Designing a minibinder for a winged helix DNA-binding protein

The target is a winged helix DNA-binding protein from Bacilli, possibly a single domain of it: MGVEDCITRWINLTQQISNTEDLLEKRLEEEKLTLKEFYVLYFLDKSENKRMRLQNLEQLVGLSQSAMSRMIVRMEQSSCCEYIKRTRCKKDGRGVCITLTEKGSVKLQQVLPKVYDLLQNTLY

The starting design is a 68-residue helical minibinder: SRREVAQLIVRSLVRQLRRARRRGSDEAVAVLKDIGRDALEEHEEVAREQPGTVDGPTVEELRRLIRQ

Predicted structure:
């Protein structure tokens, strides 16, 4: 396999990923979620007690600290939804922890099958 | 292809786990380990269905990181 084949394969793979991401974003928009907001819900659901320190969550989501903080504020204050809330961390009491609410858990469970189906039909 | 996507995921998880450990992010490490186990299962399934070249060292590194 030549170097040119590897480059073409990379371009095609990244294009497939980009196209799938676009479709996923449109599907999530119907659910009133951005892609990164969906990631927040997903990672909180996987965490112990549905809770994680903000700094650790931002690492998983892949946003800057400032972008993450702004998104969390918007998600907590969303007029329709209240999928997450900020709480103090039990361990030190001074850190900010993000907790998945019951409404957030219910919403995630409604959305997850749609995301899995889309990914299976596009990337897999 | 499924094989290319599966391999990309494994490589990404190795980087993410290493980063989470360097930062002392125990919560992130725990989540990434769960995701990593699922990714290894998918990679193994794809490898059985589509025989071909796989990045064995990277797969073994992910297994090592999960066992820690």
């Amino acid at each position: 396999m030549g170097v040119e084949d590897c480059i073409t394969r990379w371009i095609n793979l990244t294009q497939q990923i980009s196209n799938t991401e676009d479709l996923l974003e449109k599907r999530l928009e119907e659910e009133k979620l951005t892609l990164k907001e969906f990631y927040v819900l997903y990672f909180l659901d996987k965490s112990e007690n549905k809770r994680m320190r903000l700094q650790n969550l931002e690492q998983l989501v892949g946003l800057s600290q400032s972008a993450m903080s702004r998104m969390i504020v918007r998600m907590e204050q969303s007029s329709c939804c209240e999928y997450i809330k900020r709480t103090r961390c039990k361990k030190d009491g001074r850190g900010v922890c993000i907790t998945l609410t019951e409404k957030g858990s219910v919403k995630l469970q409604q959305v997850l099958p749609k995301v899995y189906d889309l990914l299976q039909n596009t990337l897999y | 292809s499924r094989r290319e996507v599966a391999q990309l995921i494994v490589r990404s998880l190795v980087r993410q786990l290493r980063r989470a450990r360097r930062r002392g992010s125990d919560e992130a490490v725990a989540v990434l380990k769960d995701i990593g186990r699922d990714a290894l299962e998918e990679h193994e399934e794809v490898a059985r269905e589509q025989p071909g070249t796989v990045d064995g060292p990277t797969v073994e590194e992910l297994r090592r990181l999960i066992r820690q």

On the target, the site includes helical residues Arg9, Leu13, Phe43, Lys46, Gln55, Asn56, Gln59, Leu60 and Leu123, strand residues Met52 and Arg53, and loop residues Ser47 and Tyr124. The binder meets it with helix 1, helix 2 and the loop between them. Each round mutates the incumbent, the best binder so far. All structures and outcomes here come from computational prediction, and real binding may differ.

Round 1. Ile35Gln, in helix 2, sharply reduces predicted binding. The isoleucine rests against the target's Phe43 and Lys46, whereas the variant cannot be placed reliably. A polar amide is probably a poor partner for an aromatic ring and the greasy stem of a lysine.

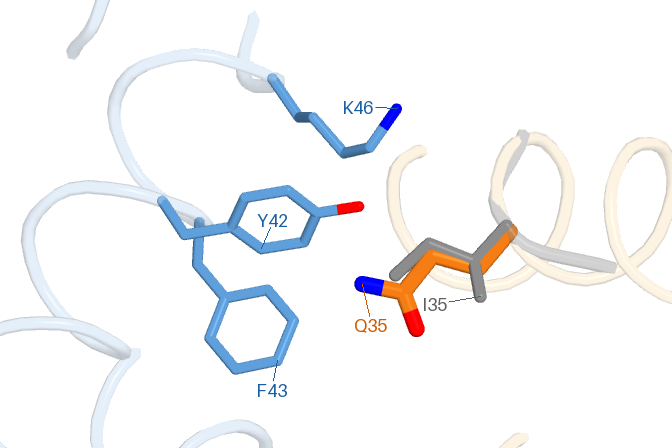
Ile35Gln overlaid on the incumbent's pose near Phe43 and Lys46, with the old side chain gray, the new one orange and target residues blue. These views use one predicted model apiece and draw its polar contacts as dashes; a bond that most other predictions lack is treated as absent in the text.

Round 2. Val5Met/Glu27Tyr/Ala28Val/Glu42Arg underperforms badly in silico. In the incumbent, Val5 touches the target's Tyr124 and Glu42 only grazes it, Ala28 sits against Leu60, and Glu27 hydrogen-bonds to Asn56 and the Arg53 backbone. Losing those bonds could be costly, but with simultaneous changes and no dependable pose, the cause stays open.

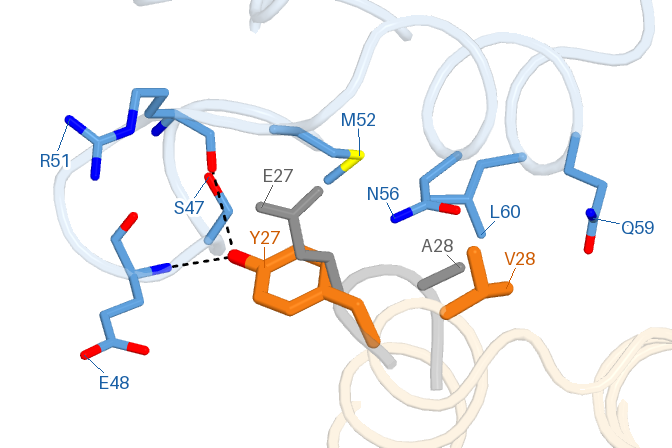
Glu27Tyr and Ala28Val near the target's Met52, Asn56 and Leu60.

Round 3. With Val31Trp, predicted binding is much weaker. This helix 2 valine nestles among the target's Phe43, Lys46, Ser47 and Leu60. The variant finds no convincing placement, which suggests that the space is too tight for an indole ring.

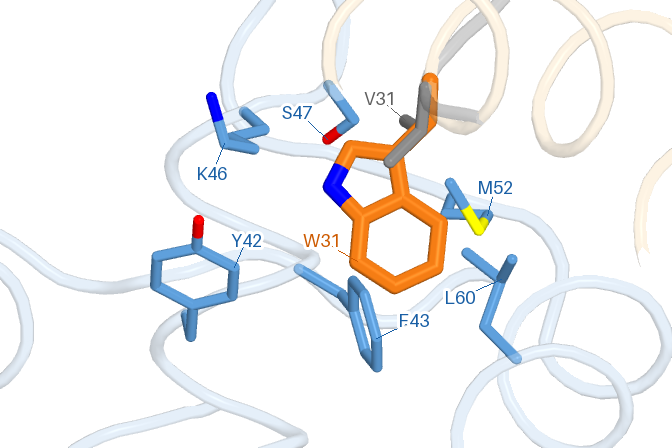
Val31Trp overlaid on the incumbent's pose among the target's Phe43, Lys46, Ser47 and Leu60.

Round 4. Leu8Arg/Arg23Ile/Leu32Ile/Ile35Pro is predicted to diminish binding severely. The binder's Leu8 and Arg23 only brush the target, while Leu32 lies against the target's Leu60 and Ile35 against Phe43 and Lys46. The new contacts are uncertain. Proline tends to disrupt helices, making it a plausible but unproven culprit.

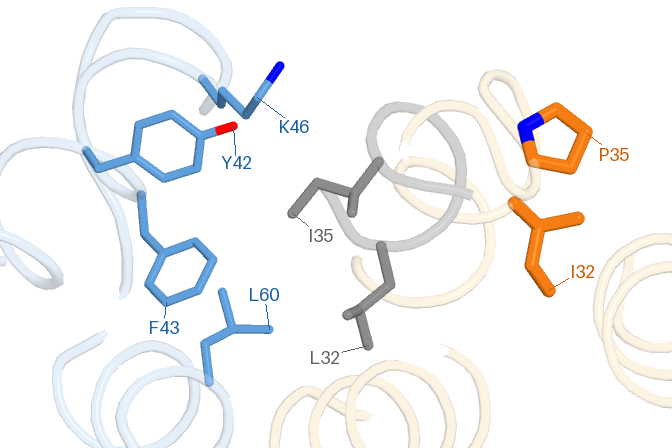
Leu32Ile and Ile35Pro overlaid on the incumbent's pose near the target's Phe43, Lys46 and Leu60.

Round 5. Glu4Leu, in helix 1, leaves predicted binding essentially unchanged. The glutamate forms a salt bridge with the target's Arg9 and also touches Leu13; leucine keeps only the Leu13 contact. The salt bridge appears dispensable, perhaps because nonpolar packing compensates. The incumbent stays.

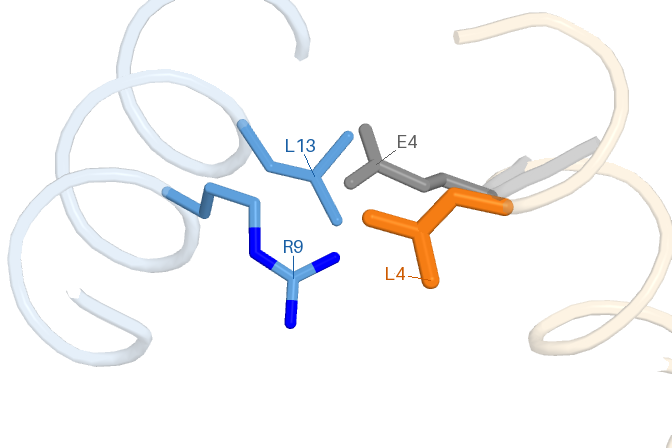
Glu4Leu beside the target's Arg9 and Leu13.

Round 6. For Arg23Glu/Glu27Asp/Leu32Tyr/Asp34Asn, predicted binding is reduced. The binder's Arg23 and Asp34 are marginal contacts, but Glu27 and Leu32 engage the target directly. Aspartate may be too short for Glu27's hydrogen bonds, or tyrosine too bulky beside the target's Leu60. The pose is too uncertain to tell.

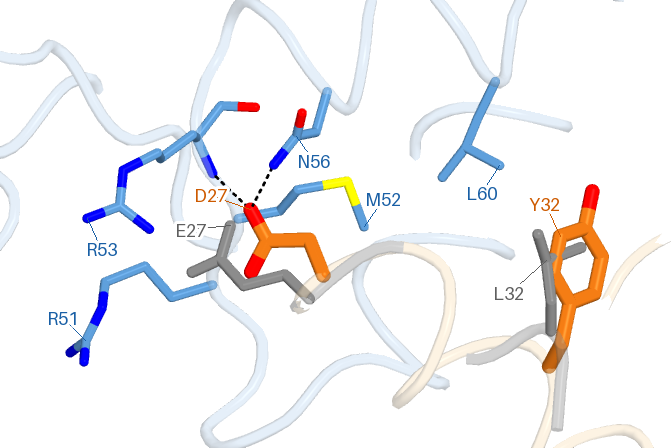
Glu27Asp and Leu32Tyr near the target's Arg53, Asn56 and Leu60.

Round 7. Glu4Phe/Ile9Glu/Ser25Thr/Glu27Thr is predicted to bind far more weakly. It replaces the binder's salt bridge partner for Arg9, puts a charge near the target's Tyr124, and alters Ser25 and Glu27, which both hydrogen-bond to the target's Asn56. No trustworthy pose emerges, and no single mutation can be blamed.

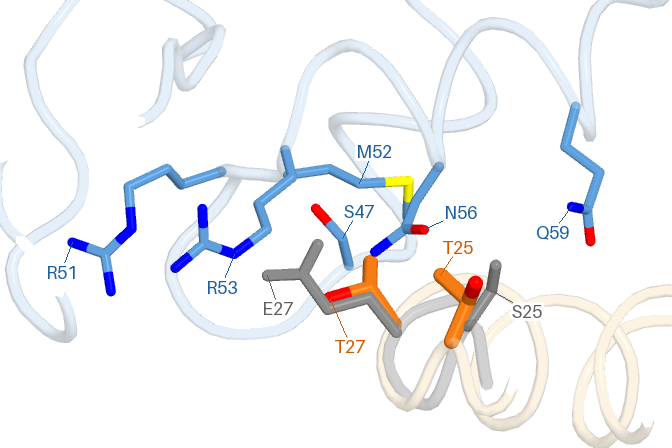
Ser25Thr and Glu27Thr overlaid on the incumbent's pose near the target's Arg53, Asn56 and Gln59.

Round 8. Glu27Arg alone causes a steep drop in predicted binding. The helix 2 glutamate lies against the target's Met52, Arg53 and Asn56, and its carboxylate is well suited to accepting hydrogen bonds. Arginine is a longer, positively charged donor, which probably explains why the model no longer settles on a pose.

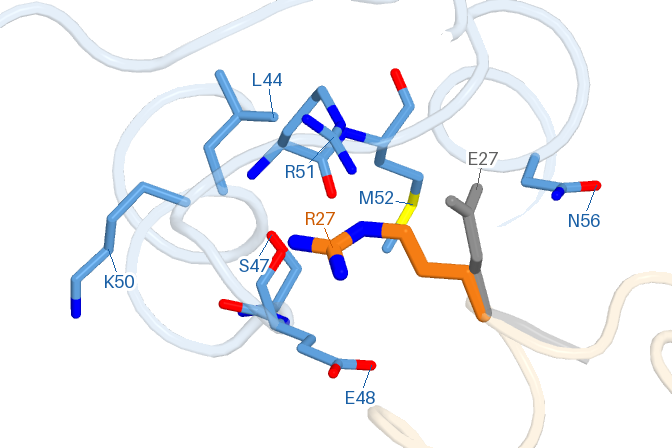
Glu27Arg overlaid on the incumbent's pose near the target's Ser47, Arg51, Met52 and Asn56.

Round 9. Asp34Ile, in helix 2, improves predicted binding and becomes the incumbent. Aspartate hardly reaches the target's Lys46, whereas isoleucine packs against it, and the binder's Val5 gains contact with the target's Leu123. An acid might seem the natural partner for lysine, but covering its hydrocarbon stem appears more useful here.

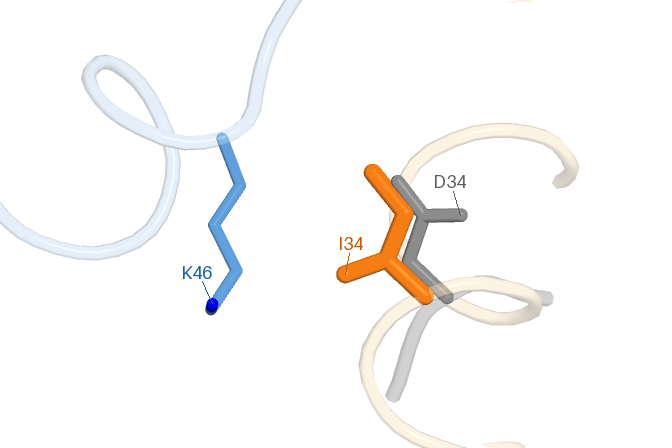
Asp34Ile beside the target's Lys46.

Round 10. Ile35Met underperforms the new incumbent in silico. Methionine touches the same target residues, Phe43 and Lys46, so the contacts do not explain the loss. Taken with the glutamine result, it may mean that compact, branched isoleucine fits better than a flexible chain.

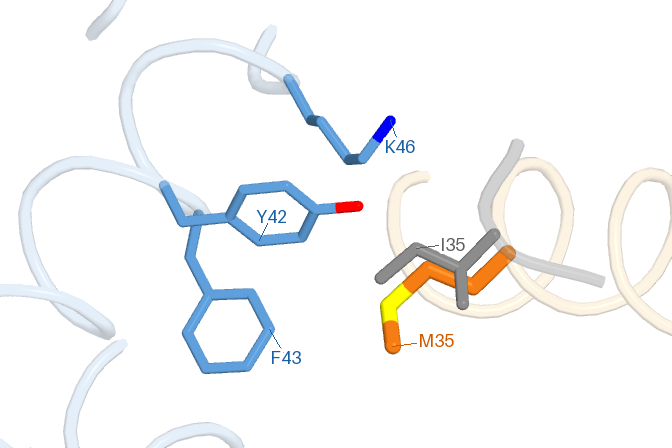
Ile35Met near the target's Tyr42, Phe43 and Lys46.

Round 11. Ser25Leu, in the loop, is predicted to boost binding and is carried forward. Serine's hydrogen bond to the target's Asn56 gives way to leucine packing across Gln55, Asn56 and Gln59. The binder's Arg19 now touches Gln59, Arg23 hydrogen-bonds to it, and Glu27 adds a backbone hydrogen bond to Asn56. Leucine seems to cover this polar patch while helping its neighbours settle.

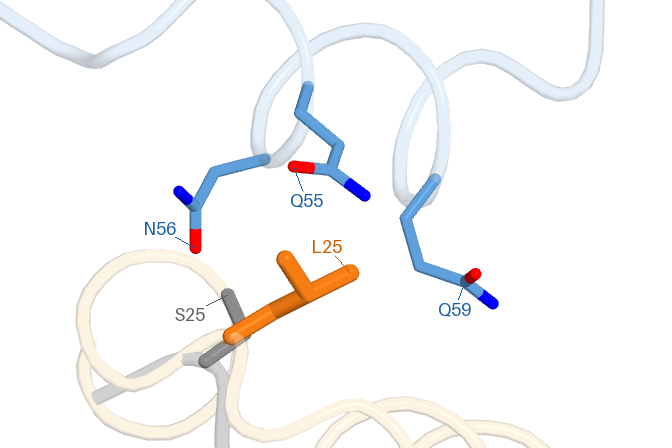
Ser25Leu beside the target's Gln55, Asn56 and Gln59.

Round 12. Predicted binding is much weaker with Glu27Met. Methionine has roughly glutamate's reach but cannot replace its side-chain hydrogen bonds to the target's Asn56 and Arg53 backbone. The variant has no reliable pose, suggesting that length alone is not enough.

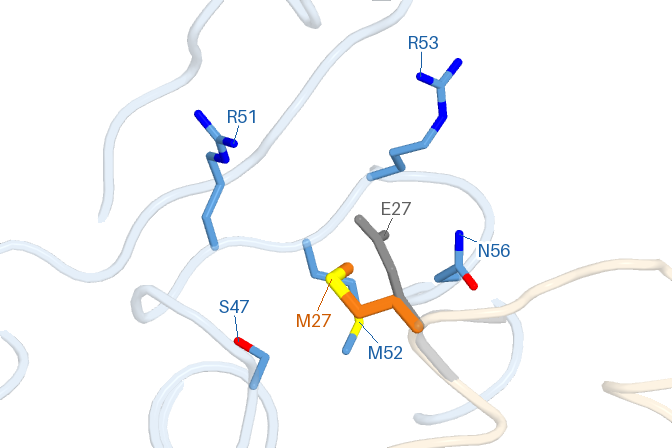
Glu27Met overlaid on the incumbent's pose near the target's Met52, Arg53 and Asn56.

Round 13. Glu27Leu underperforms by a wide margin in silico, with its placement again unresolved. Leucine could in principle pack against the target's Met52, as glutamate does, but it offers no side-chain acceptor. The polar bonds are probably what this position needs.

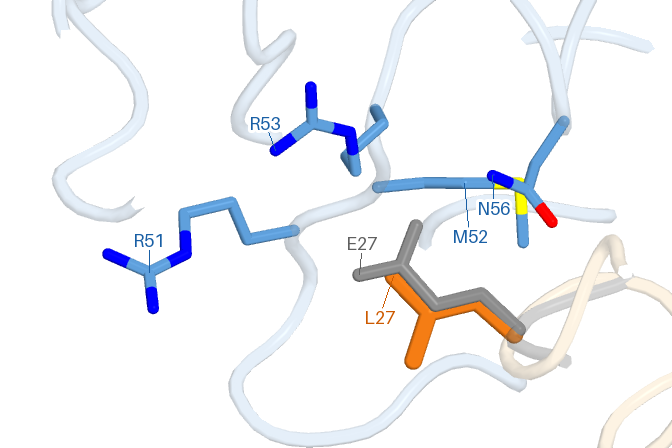
Glu27Leu overlaid on the incumbent's pose near the target's Met52, Arg53 and Asn56.

Round 14. Leu25Glu is predicted to bind more weakly. Glutamate still touches the target's Asn56 and Gln59, and trades leucine's packing on Gln55 for a hydrogen bond, but the binder's Arg23 loses its bond to Gln59. As with serine, a polar side chain seems to offer less than nonpolar cover.

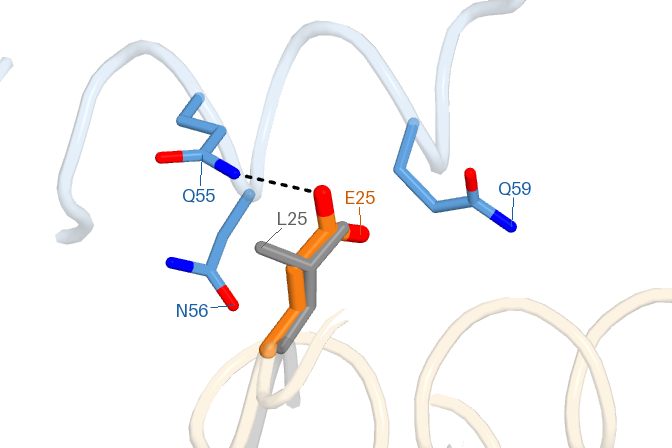
Leu25Glu beside the target's Gln55, Asn56 and Gln59.

Round 15. Glu4Leu/Ala20Thr/Glu41Arg/Thr58Ala outperforms the incumbent in silico and replaces it. The binder's Glu4 by now only skims the target's Arg9, whereas leucine packs against it. In helix 1, Thr20 packs and hydrogen-bonds with the target's Gln59, which alanine scarcely reached, although the binder's Arg19 loses that contact. Positions 41 and 58 make no lasting contact before or after. Thr20 is a plausible contributor, since Glu4Leu was neutral in an earlier background, but the credit cannot be assigned.

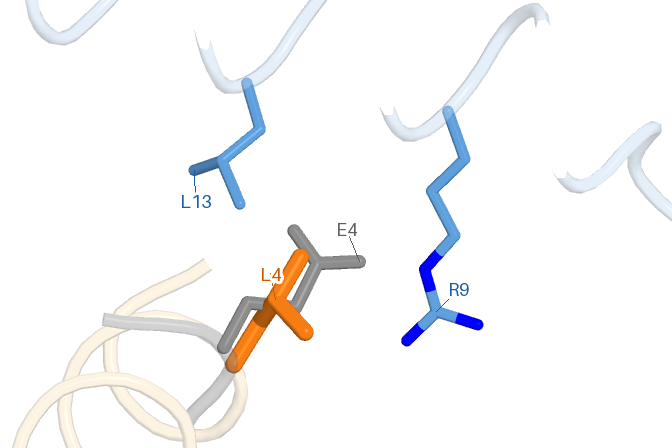
Glu4Leu beside the target's Arg9 and Leu13.

Round 16. Val31Leu reduces predicted binding. Leucine keeps valine's contacts with the target's Lys46, Ser47, Met52 and Leu60 and adds Phe43. However, the binder's Glu27 loses a hydrogen bond to Asn56, and Ile35 no longer rests on Lys46. The extra bulk probably nudges helix 2 out of place, a milder version of the likely problem with tryptophan.

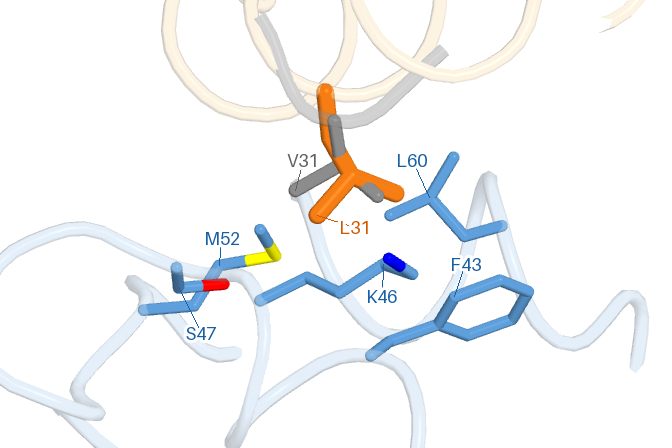
Val31Leu among the target's Phe43, Lys46, Ser47, Met52 and Leu60.

The best design overall comes from round 15 and carries Glu4Leu/Ala20Thr/Ser25Leu/Asp34Ile/Glu41Arg/Thr58Ala. Its predicted binding is far stronger than the starting design's, and its interface is modelled with confidence.

Its sequence is: SRRLVAQLIVRSLVRQLRRTRRRGLDEAVAVLKIIGRDALREHEEVAREQPGTVDGPAVEELRRLIRQ

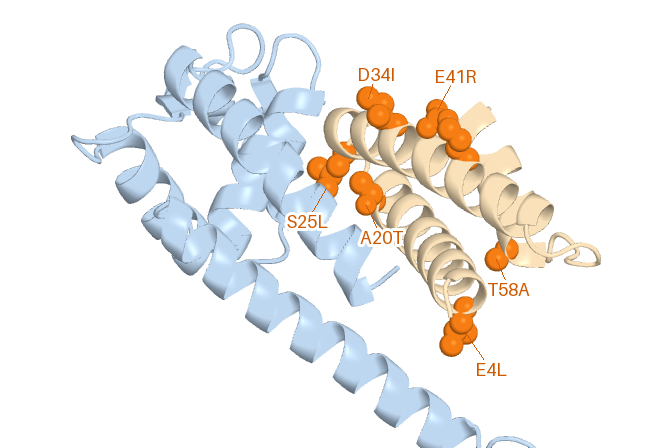
The final complex, with the target pale blue, the binder pale orange and side chains that differ from the start as orange spheres.

The predictions favor a binder anchored by helix 2. Glutamate at position 27 hydrogen-bonds to the target's Asn56 and Arg53 backbone, and every design that replaces it fares worse. Position 31 suits a small valine among the target's Lys46, Ser47, Met52 and Leu60, and position 35 an isoleucine against Phe43 and Lys46. The binder's Ala28 and Leu32 cover Leu60, though neither is tested alone.

Around that core, the predictions prefer leucine at binder position 25, over the target's Gln55, Asn56 and Gln59, and isoleucine over aspartate at 34, although its Lys46 contact is not evident in the final model. In helix 1, Thr20 and Arg23 hydrogen-bond to the target's Gln59, while Arg2, Val5 and Ile9 meet Tyr124, and position 4 tolerates glutamate or leucine. The changes to avoid, by these predictions, are removing the glutamate at 27, enlarging 31, putting a polar or flexible chain at 35, and trading the leucine at 25 for a polar residue.